A leucine at the end of a helix, rounding off a run of nonpolar residues, marks this site on a carboxymuconolactone decarboxylase family protein from Actinomycetes. The site is largely hydrophobic and bordered by loops carrying proline and arginine.

Target sequence, possibly one domain of the protein: MPPCAHSAAPDAGPGTPDRPITSTTISLVQLRAGQIVGSTYLAILHAGNLRTAGESEERIAAVATWRDAPYFTDAERAALALVEAVLRPGGAG

Starting design, a 90-residue minibinder: MSLKEQLKKLKDMIIEEFLNIMRAHAEAMKEKIKHGKDLKEDLKITKRRLKQLKYNLKRVKNPKYKKEAKKLIKEFKKLIKELEKIIKKQ

In silico complex, binder last:
Amino acid sequence: MPPCAHSAAPDAGPGTPDRPITSTTISLVQLRAGQIVGSTYLAILHAGNLRTAGESEERIAAVATWRDAPYFTDAERAALALVEAVLRPGGAG
Amino acid sequence: MSLKEQLKKLKDMIIEEFLNIMRAHAEAMKEKIKHGKDLKEDLKITKRRLKQLKYNLKRVKNPKYKKEAKKLIKEFKKLIKELEKIIKKQ
Repeated sequence: MPPCAHSAAPDAGPGTPDRPITSTTISLVQLRAGQIVGSTYLAILHAGNLRTAGESEERIAAVATWRDAPYFTDAERAALALVEAVLRPGGAG
Repeated sequence: MSLKEQLKKLKDMIIEEFLNIMRAHAEAMKEKIKHGKDLKEDLKITKRRLKQLKYNLKRVKNPKYKKEAKKLIKEFKKLIKELEKIIKKQ
């Protein structure tokens, strides 16, 4: 078991819970908003922005079904839940 | 700033973006009506987006956004009547 000099253990660091919402999270929200509104232009635009930022096609495609996908942080999931709560996809029944 | 506060700001951003999308749609329709062609899909989309405005208006509590939403609903209804009139003559 030698990998010797593991760096000093990361400590708890600064206070953990107040991470800023990232530009990636905003783009995920914007993509979801475009999907809910039904704007093909905005969906393509924001998917493209995510792609240019290095996001995988799996992650981009999963935005529409984010609840069942393993690709999103808790902060991203909270943001995606918020856009749906605010804009509500039609027709739940 | 806490995550809760950031999500509150995000909620306002989402509402503003939604209203901006709807305003942009209304402005685009005003221009497309001048040309008078291929408007059947635009009518369908405009009707769908009016339904979205009405649905979301019920849930918007901020008076500024509610006022903007009501203004847009009136504009969309006017645009729909105009679109239907033009399409009927085609």

All structures and outcomes here are computed, with designs judged by interface scores and never by experiment.

Two binder helices meet the target. The first lies along target Ile21, Val29, Leu82 and Val86, while the second reaches Val37, Leu87 and Arg88. Each round edits the running best, initially the starting design.

Binder Arg59, on the second helix, only grazes target Ala85 and Arg88. What does Arg59Trp do?

Prediction: The score is essentially unchanged, and the edit is dropped. Tryptophan rests against target Arg88, but this peripheral contact seems to add little.

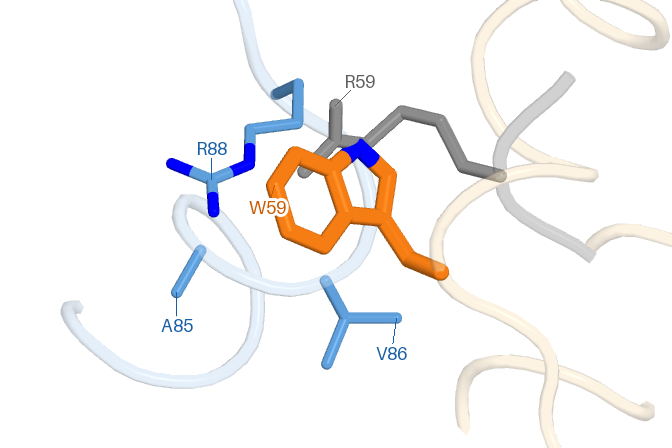
Arg59Trp near target Ala85, Val86 and Arg88, with the old side chain gray, the new one orange and target residues blue. Throughout, dashed lines are the polar contacts of just the one model drawn; the discussion ignores those that don't recur across predictions.

On the first helix, binder Met13 touches target Ile26, and binder Ile14 sits among target Val29, Leu82, Val83, Val86 and Leu87. What follows from Met13Glu with Ile14Gly?

Prediction: The pair is far inferior by the score and is discarded. No reliable binding pose emerges. Glycine probably empties a hydrophobic pocket while glutamate brings charge to a nonpolar contact, though their effects cannot be separated.

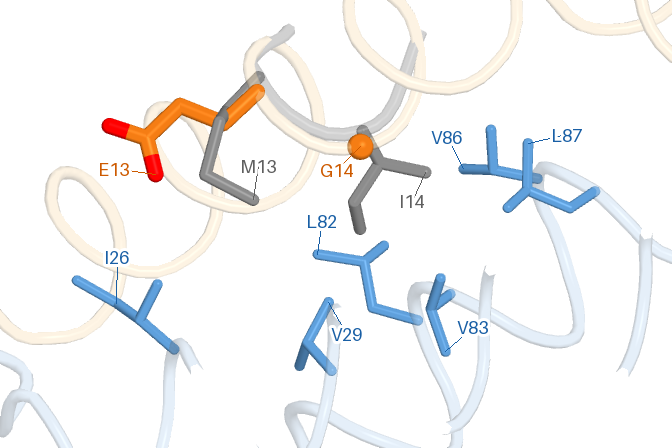
Met13Glu and Ile14Gly with target Ile26, Val29, Leu82, Val83, Val86 and Leu87.

How does Arg59Gly fare, removing the side chain that brushes target Ala85 and Arg88?

Prediction: Superior by the score, it becomes the running best. Glycine makes no lasting target contact, and binder Ile15 leaves target Val86. The contacts do not explain the gain.

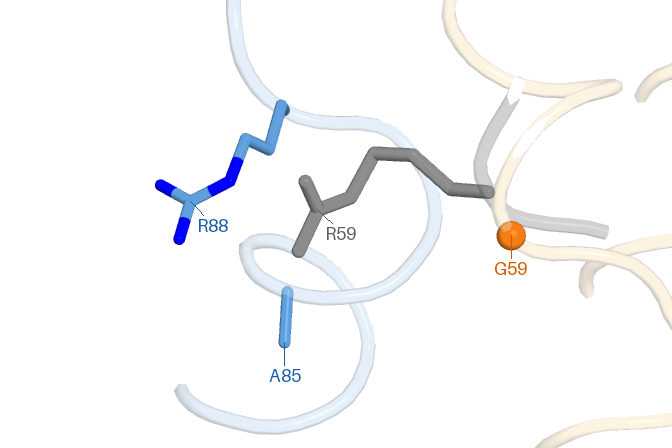
Arg59Gly beside target Ala85 and Arg88.

Binder Tyr55, on the second helix, leans on target Arg88. What comes of Tyr55His?

Prediction: The two designs score about level, so tyrosine stays. Histidine has no consistent target contact, suggesting that the Arg88 contact matters little here.

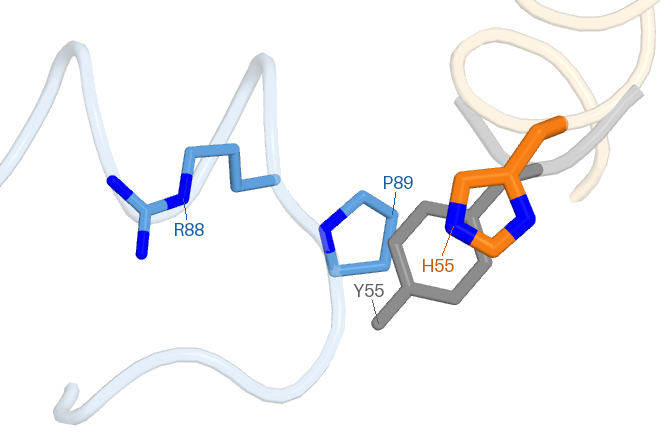
Tyr55His near target Arg88 and Pro89.

Next door, binder Asn56 rests against target Leu87. What is the effect of Asn56His?

Prediction: This variant is inferior by the score and is set aside. Histidine keeps that contact and hydrogen-bonds to the backbone of target Val86 and Leu87. However, binder Leu7 and Lys11 lose target Leu82, and binder Tyr55 loses target Arg88. Despite new contacts elsewhere, the shifted fit may cost more than the bonds repay.

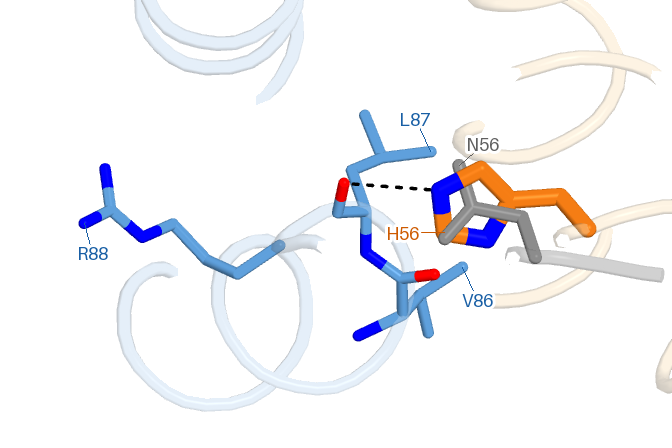
Asn56His with target Val86, Leu87 and Arg88.

Binder Gln6, early in the first helix, touches target Pro20 and Ile21 and hydrogen-bonds to the Ile21 backbone. Binder Gln52, on the second, touches target Val37 and bonds to the Ile36 backbone. What happens with Gln6Glu and Gln52Ile together?

Prediction: The pair is superior by the score, and both edits carry forward. Glutamate preserves the old contacts, while isoleucine trades a hydrogen bond for packing against target Ile36, Val37, Leu87 and Pro89. Binder Leu3 also reaches target Pro20. Better hydrophobic packing and an acid near target Arg19 could both help, but neither edit is tested alone.

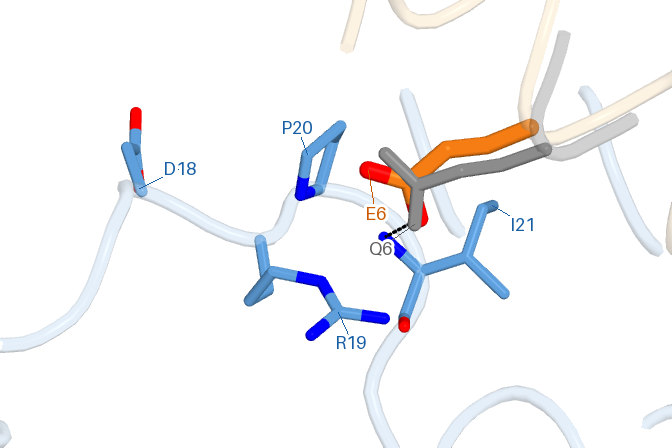
Gln6Glu beside target Asp18, Arg19, Pro20 and Ile21.

From the second helix, binder Arg49 hydrogen-bonds to the backbone of target Val37 and Gly38. Where does Arg49His leave the design?

Prediction: It ends up far inferior by the score, so arginine remains. Histidine merely skims target Val37, probably being too short to reach the same backbone oxygens. Binder Arg48 also loses its bond to target Ile36, and binder Ile52 loses target Ile36 and Leu87.

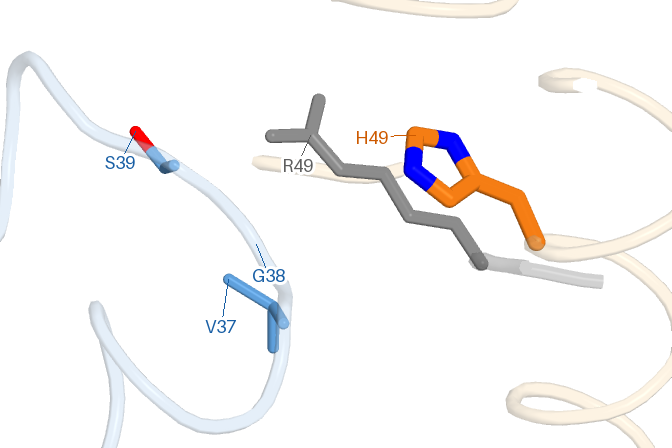
Arg49His with target Val37, Gly38 and Ser39.

Binder Leu7, on the first helix, nestles against target Ala78, Ala79 and Leu82. What does Leu7Val do?

Prediction: By the score, valine is far inferior, and it is rejected. The complex has no dependable pose. The small target alanines probably call for leucine's reach, and valine is also less comfortable in a helix.

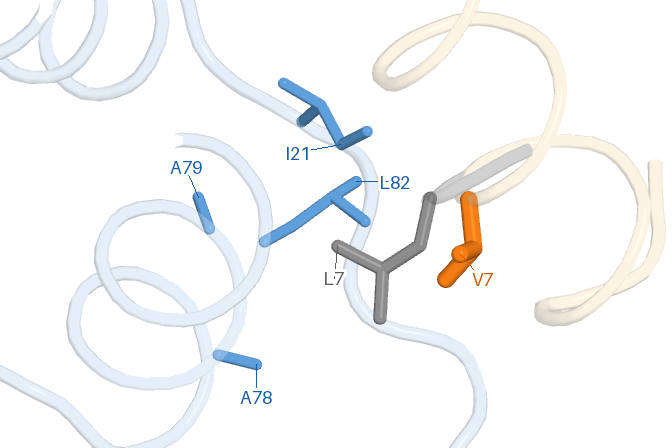
Leu7Val among target Ile21, Ala78, Ala79 and Leu82.

Binder Glu6 holds target Pro20 and Ile21, and binder Arg49 bonds to the backbone of target Val37 and Gly38. How do Glu6Phe and Arg49Gln fare together?

Prediction: The combination proves far inferior by the score and is dropped. Phenylalanine touches only target Ile21, without the hydrogen bond, and glutamine keeps the bond to Val37 but not Gly38. Weakening either backbone anchor could be responsible.

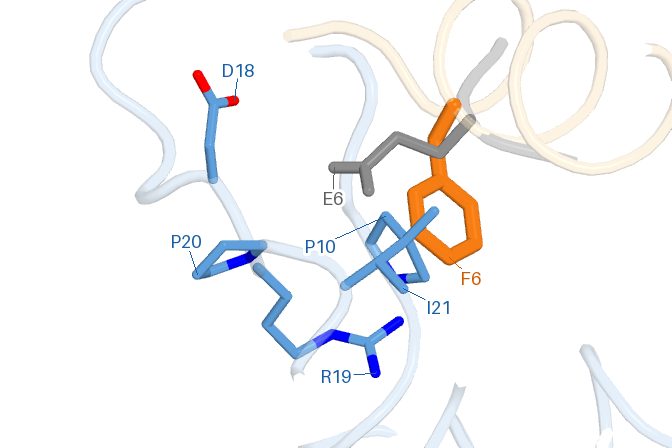
Glu6Phe near target Asp18, Arg19, Pro20 and Ile21.

What about Glu6Arg alone, at the position that touches target Pro20 and bonds to the Ile21 backbone?

Prediction: The result is far inferior by the score, and glutamate stays. No trustworthy pose is found. Arginine cannot accept a backbone hydrogen bond as glutamate or glutamine can, and it may repel target Arg19.

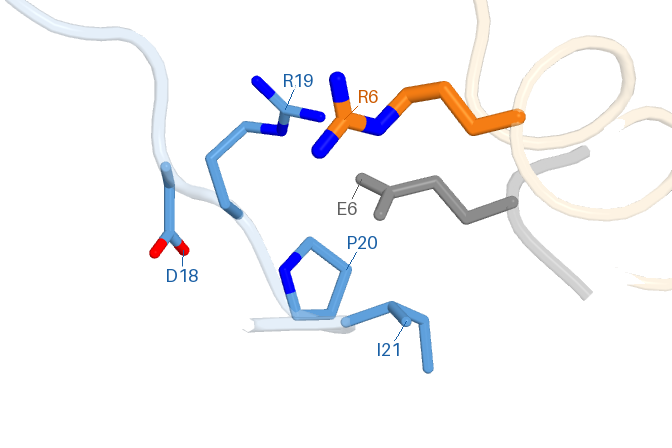
Glu6Arg laid onto the earlier design's pose, with target Asp18, Arg19, Pro20 and Ile21.

Binder Tyr55 now lies along target Ala85 through Pro89 and hydrogen-bonds to the Ala85 backbone. What does Tyr55His do in this setting?

Prediction: The score hardly moves, and tyrosine is retained. Histidine keeps the bond and touches target Leu87 and Pro89, so a smaller ring appears sufficient.

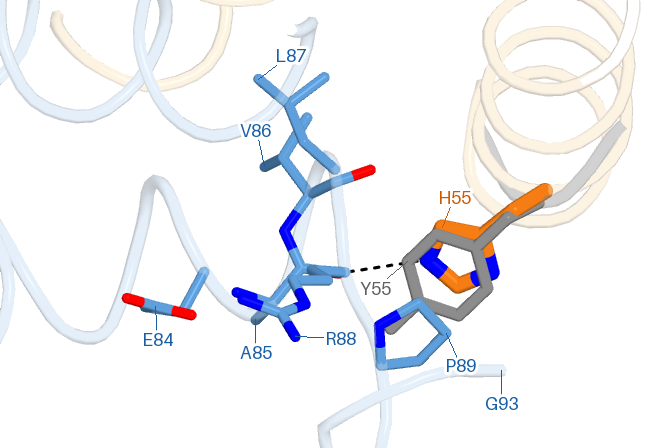
Tyr55His alongside target Ala85, Val86, Leu87, Arg88 and Pro89.

Binder Asn56 now makes only glancing contact with target Val86 and Leu87. What comes of Asn56Ala?

Prediction: Alanine is superior by the score and joins the running best. It touches the same residues just as lightly, so contacts do not account for the improvement. It may steady the helix or remove an unsatisfied polar group.

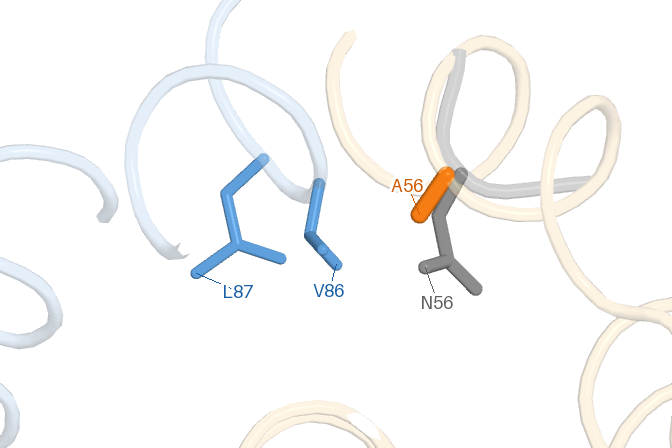
Asn56Ala beside target Val86 and Leu87.

Binder Tyr55 spans target Ala85 through Pro89, and binder Ala56 grazes target Val86 and Leu87. What follows from Tyr55Trp with Ala56Leu?

Prediction: The score shows no real difference, and neither edit is kept. Tryptophan adds a bond to the target Arg88 backbone and reaches Gly90, while leucine only brushes Val86. Binder Glu6 loses a salt bridge with target Arg19, and binder Met22 leaves target Val37, so gains and losses may cancel.

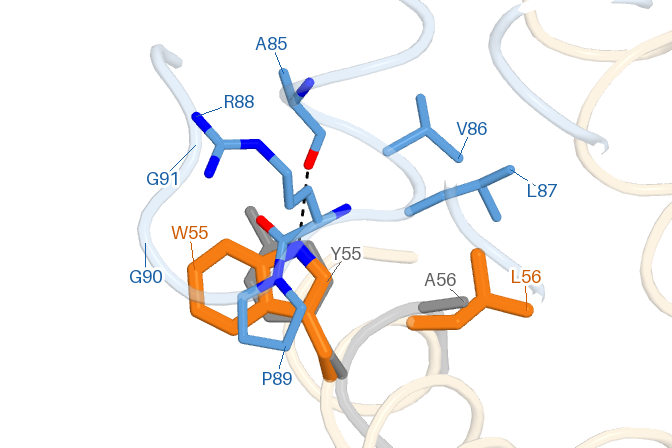
Tyr55Trp and Ala56Leu along target Ala85 through Gly91.

Binder Met22, farther along the first helix, lies against target Val37. What is the effect of Met22Lys?

Prediction: Far inferior by the score, the variant is discarded. Lysine scarcely meets target Val37, binder Arg48 loses its bond to target Ile36, and the Glu6 salt bridge disappears. A positive charge probably fits poorly at this nonpolar spot.

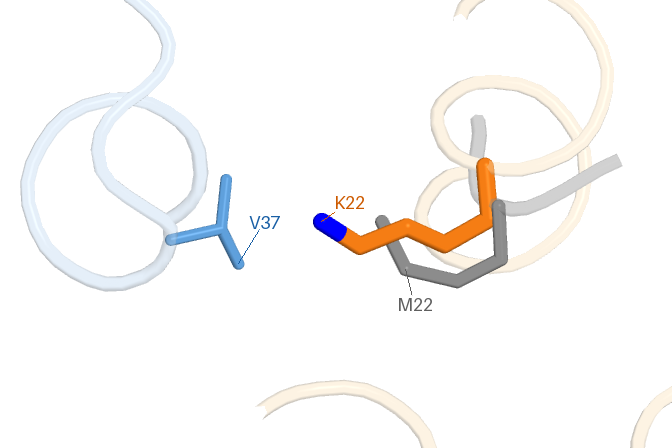
Met22Lys next to target Val37.

Binder Glu17, on the first helix, hydrogen-bonds to target Gln30. How does Glu17Asp fare?

Prediction: It scores on a par with the running best, which stands. The shorter acid still makes the bond.

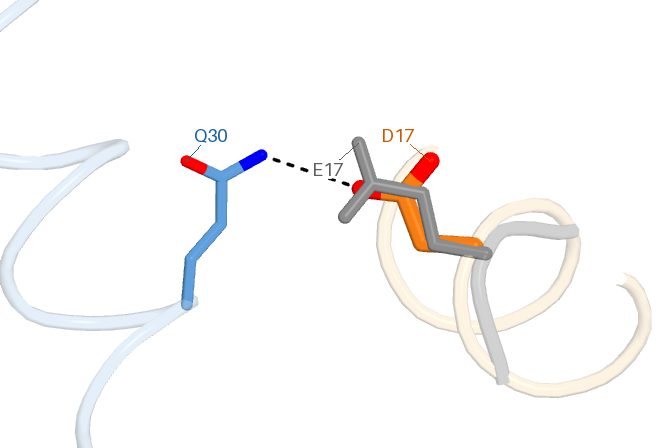
Glu17Asp facing target Gln30.

What does Glu17Met do at this same partner of target Gln30?

Prediction: The score stays about even, and glutamate is kept. Methionine replaces the bond with packing against target Gln30 and Ala33, suggesting that the bond is dispensable.

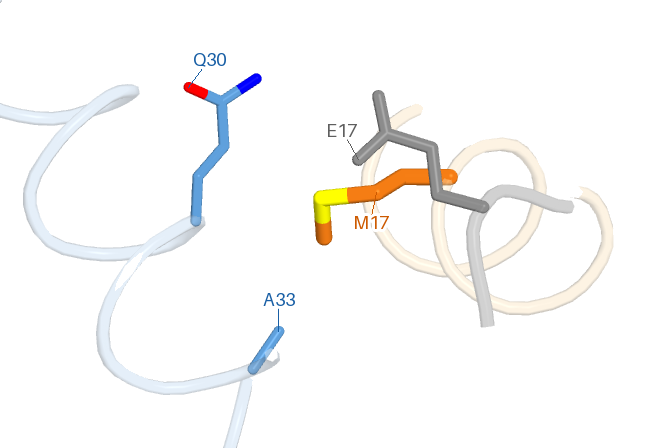
Glu17Met with target Gln30 and Ala33.

The overall best carries Gln6Glu, Gln52Ile, Asn56Ala and Arg59Gly. It is far superior to the start by the score, and its interface is predicted with confidence.

Final design: MSLKEELKKLKDMIIEEFLNIMRAHAEAMKEKIKHGKDLKEDLKITKRRLKILKYALKGVKNPKYKKEAKKLIKEFKKLIKELEKIIKKQ

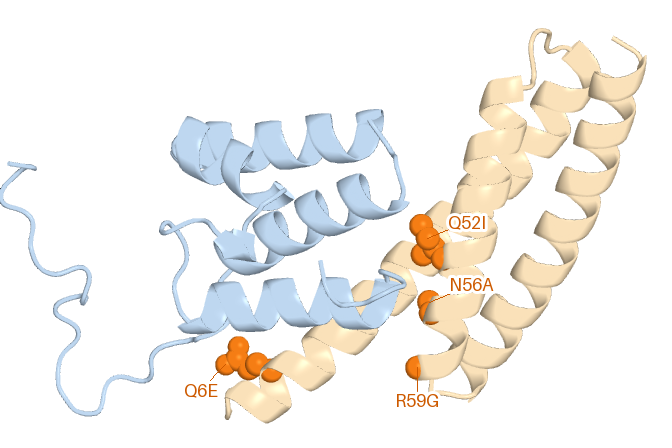
The final complex, with the target pale blue, the binder pale orange and side chains that differ from the start as orange spheres.

The predictions favor a hydrophobic core of binder Leu7, Leu10, Ile14 and Phe18 against target Val29, Ala79, Leu82, Val86 and Leu87, with binder Met22 and Ile52 covering target Val37. Leu10 and Phe18 are never edited, so their case rests on contacts alone. Around this core, the models prefer a hydrogen-bond acceptor such as glutamate at binder position 6, for the target Ile21 backbone, and arginine at 49, for the Val37 and Gly38 backbone. Binder position 17 tolerates an acid or methionine and 55 accepts several aromatic rings, while alanine suits 56 and glycine suits 59.

The predictions argue against shortening binder Leu7 or Arg49, placing positive charge at 6 or 22, introducing histidine at 56, or stripping the nonpolar pair at 13 and 14. Extra contacts around target Arg88 bring no evident gain in predicted binding.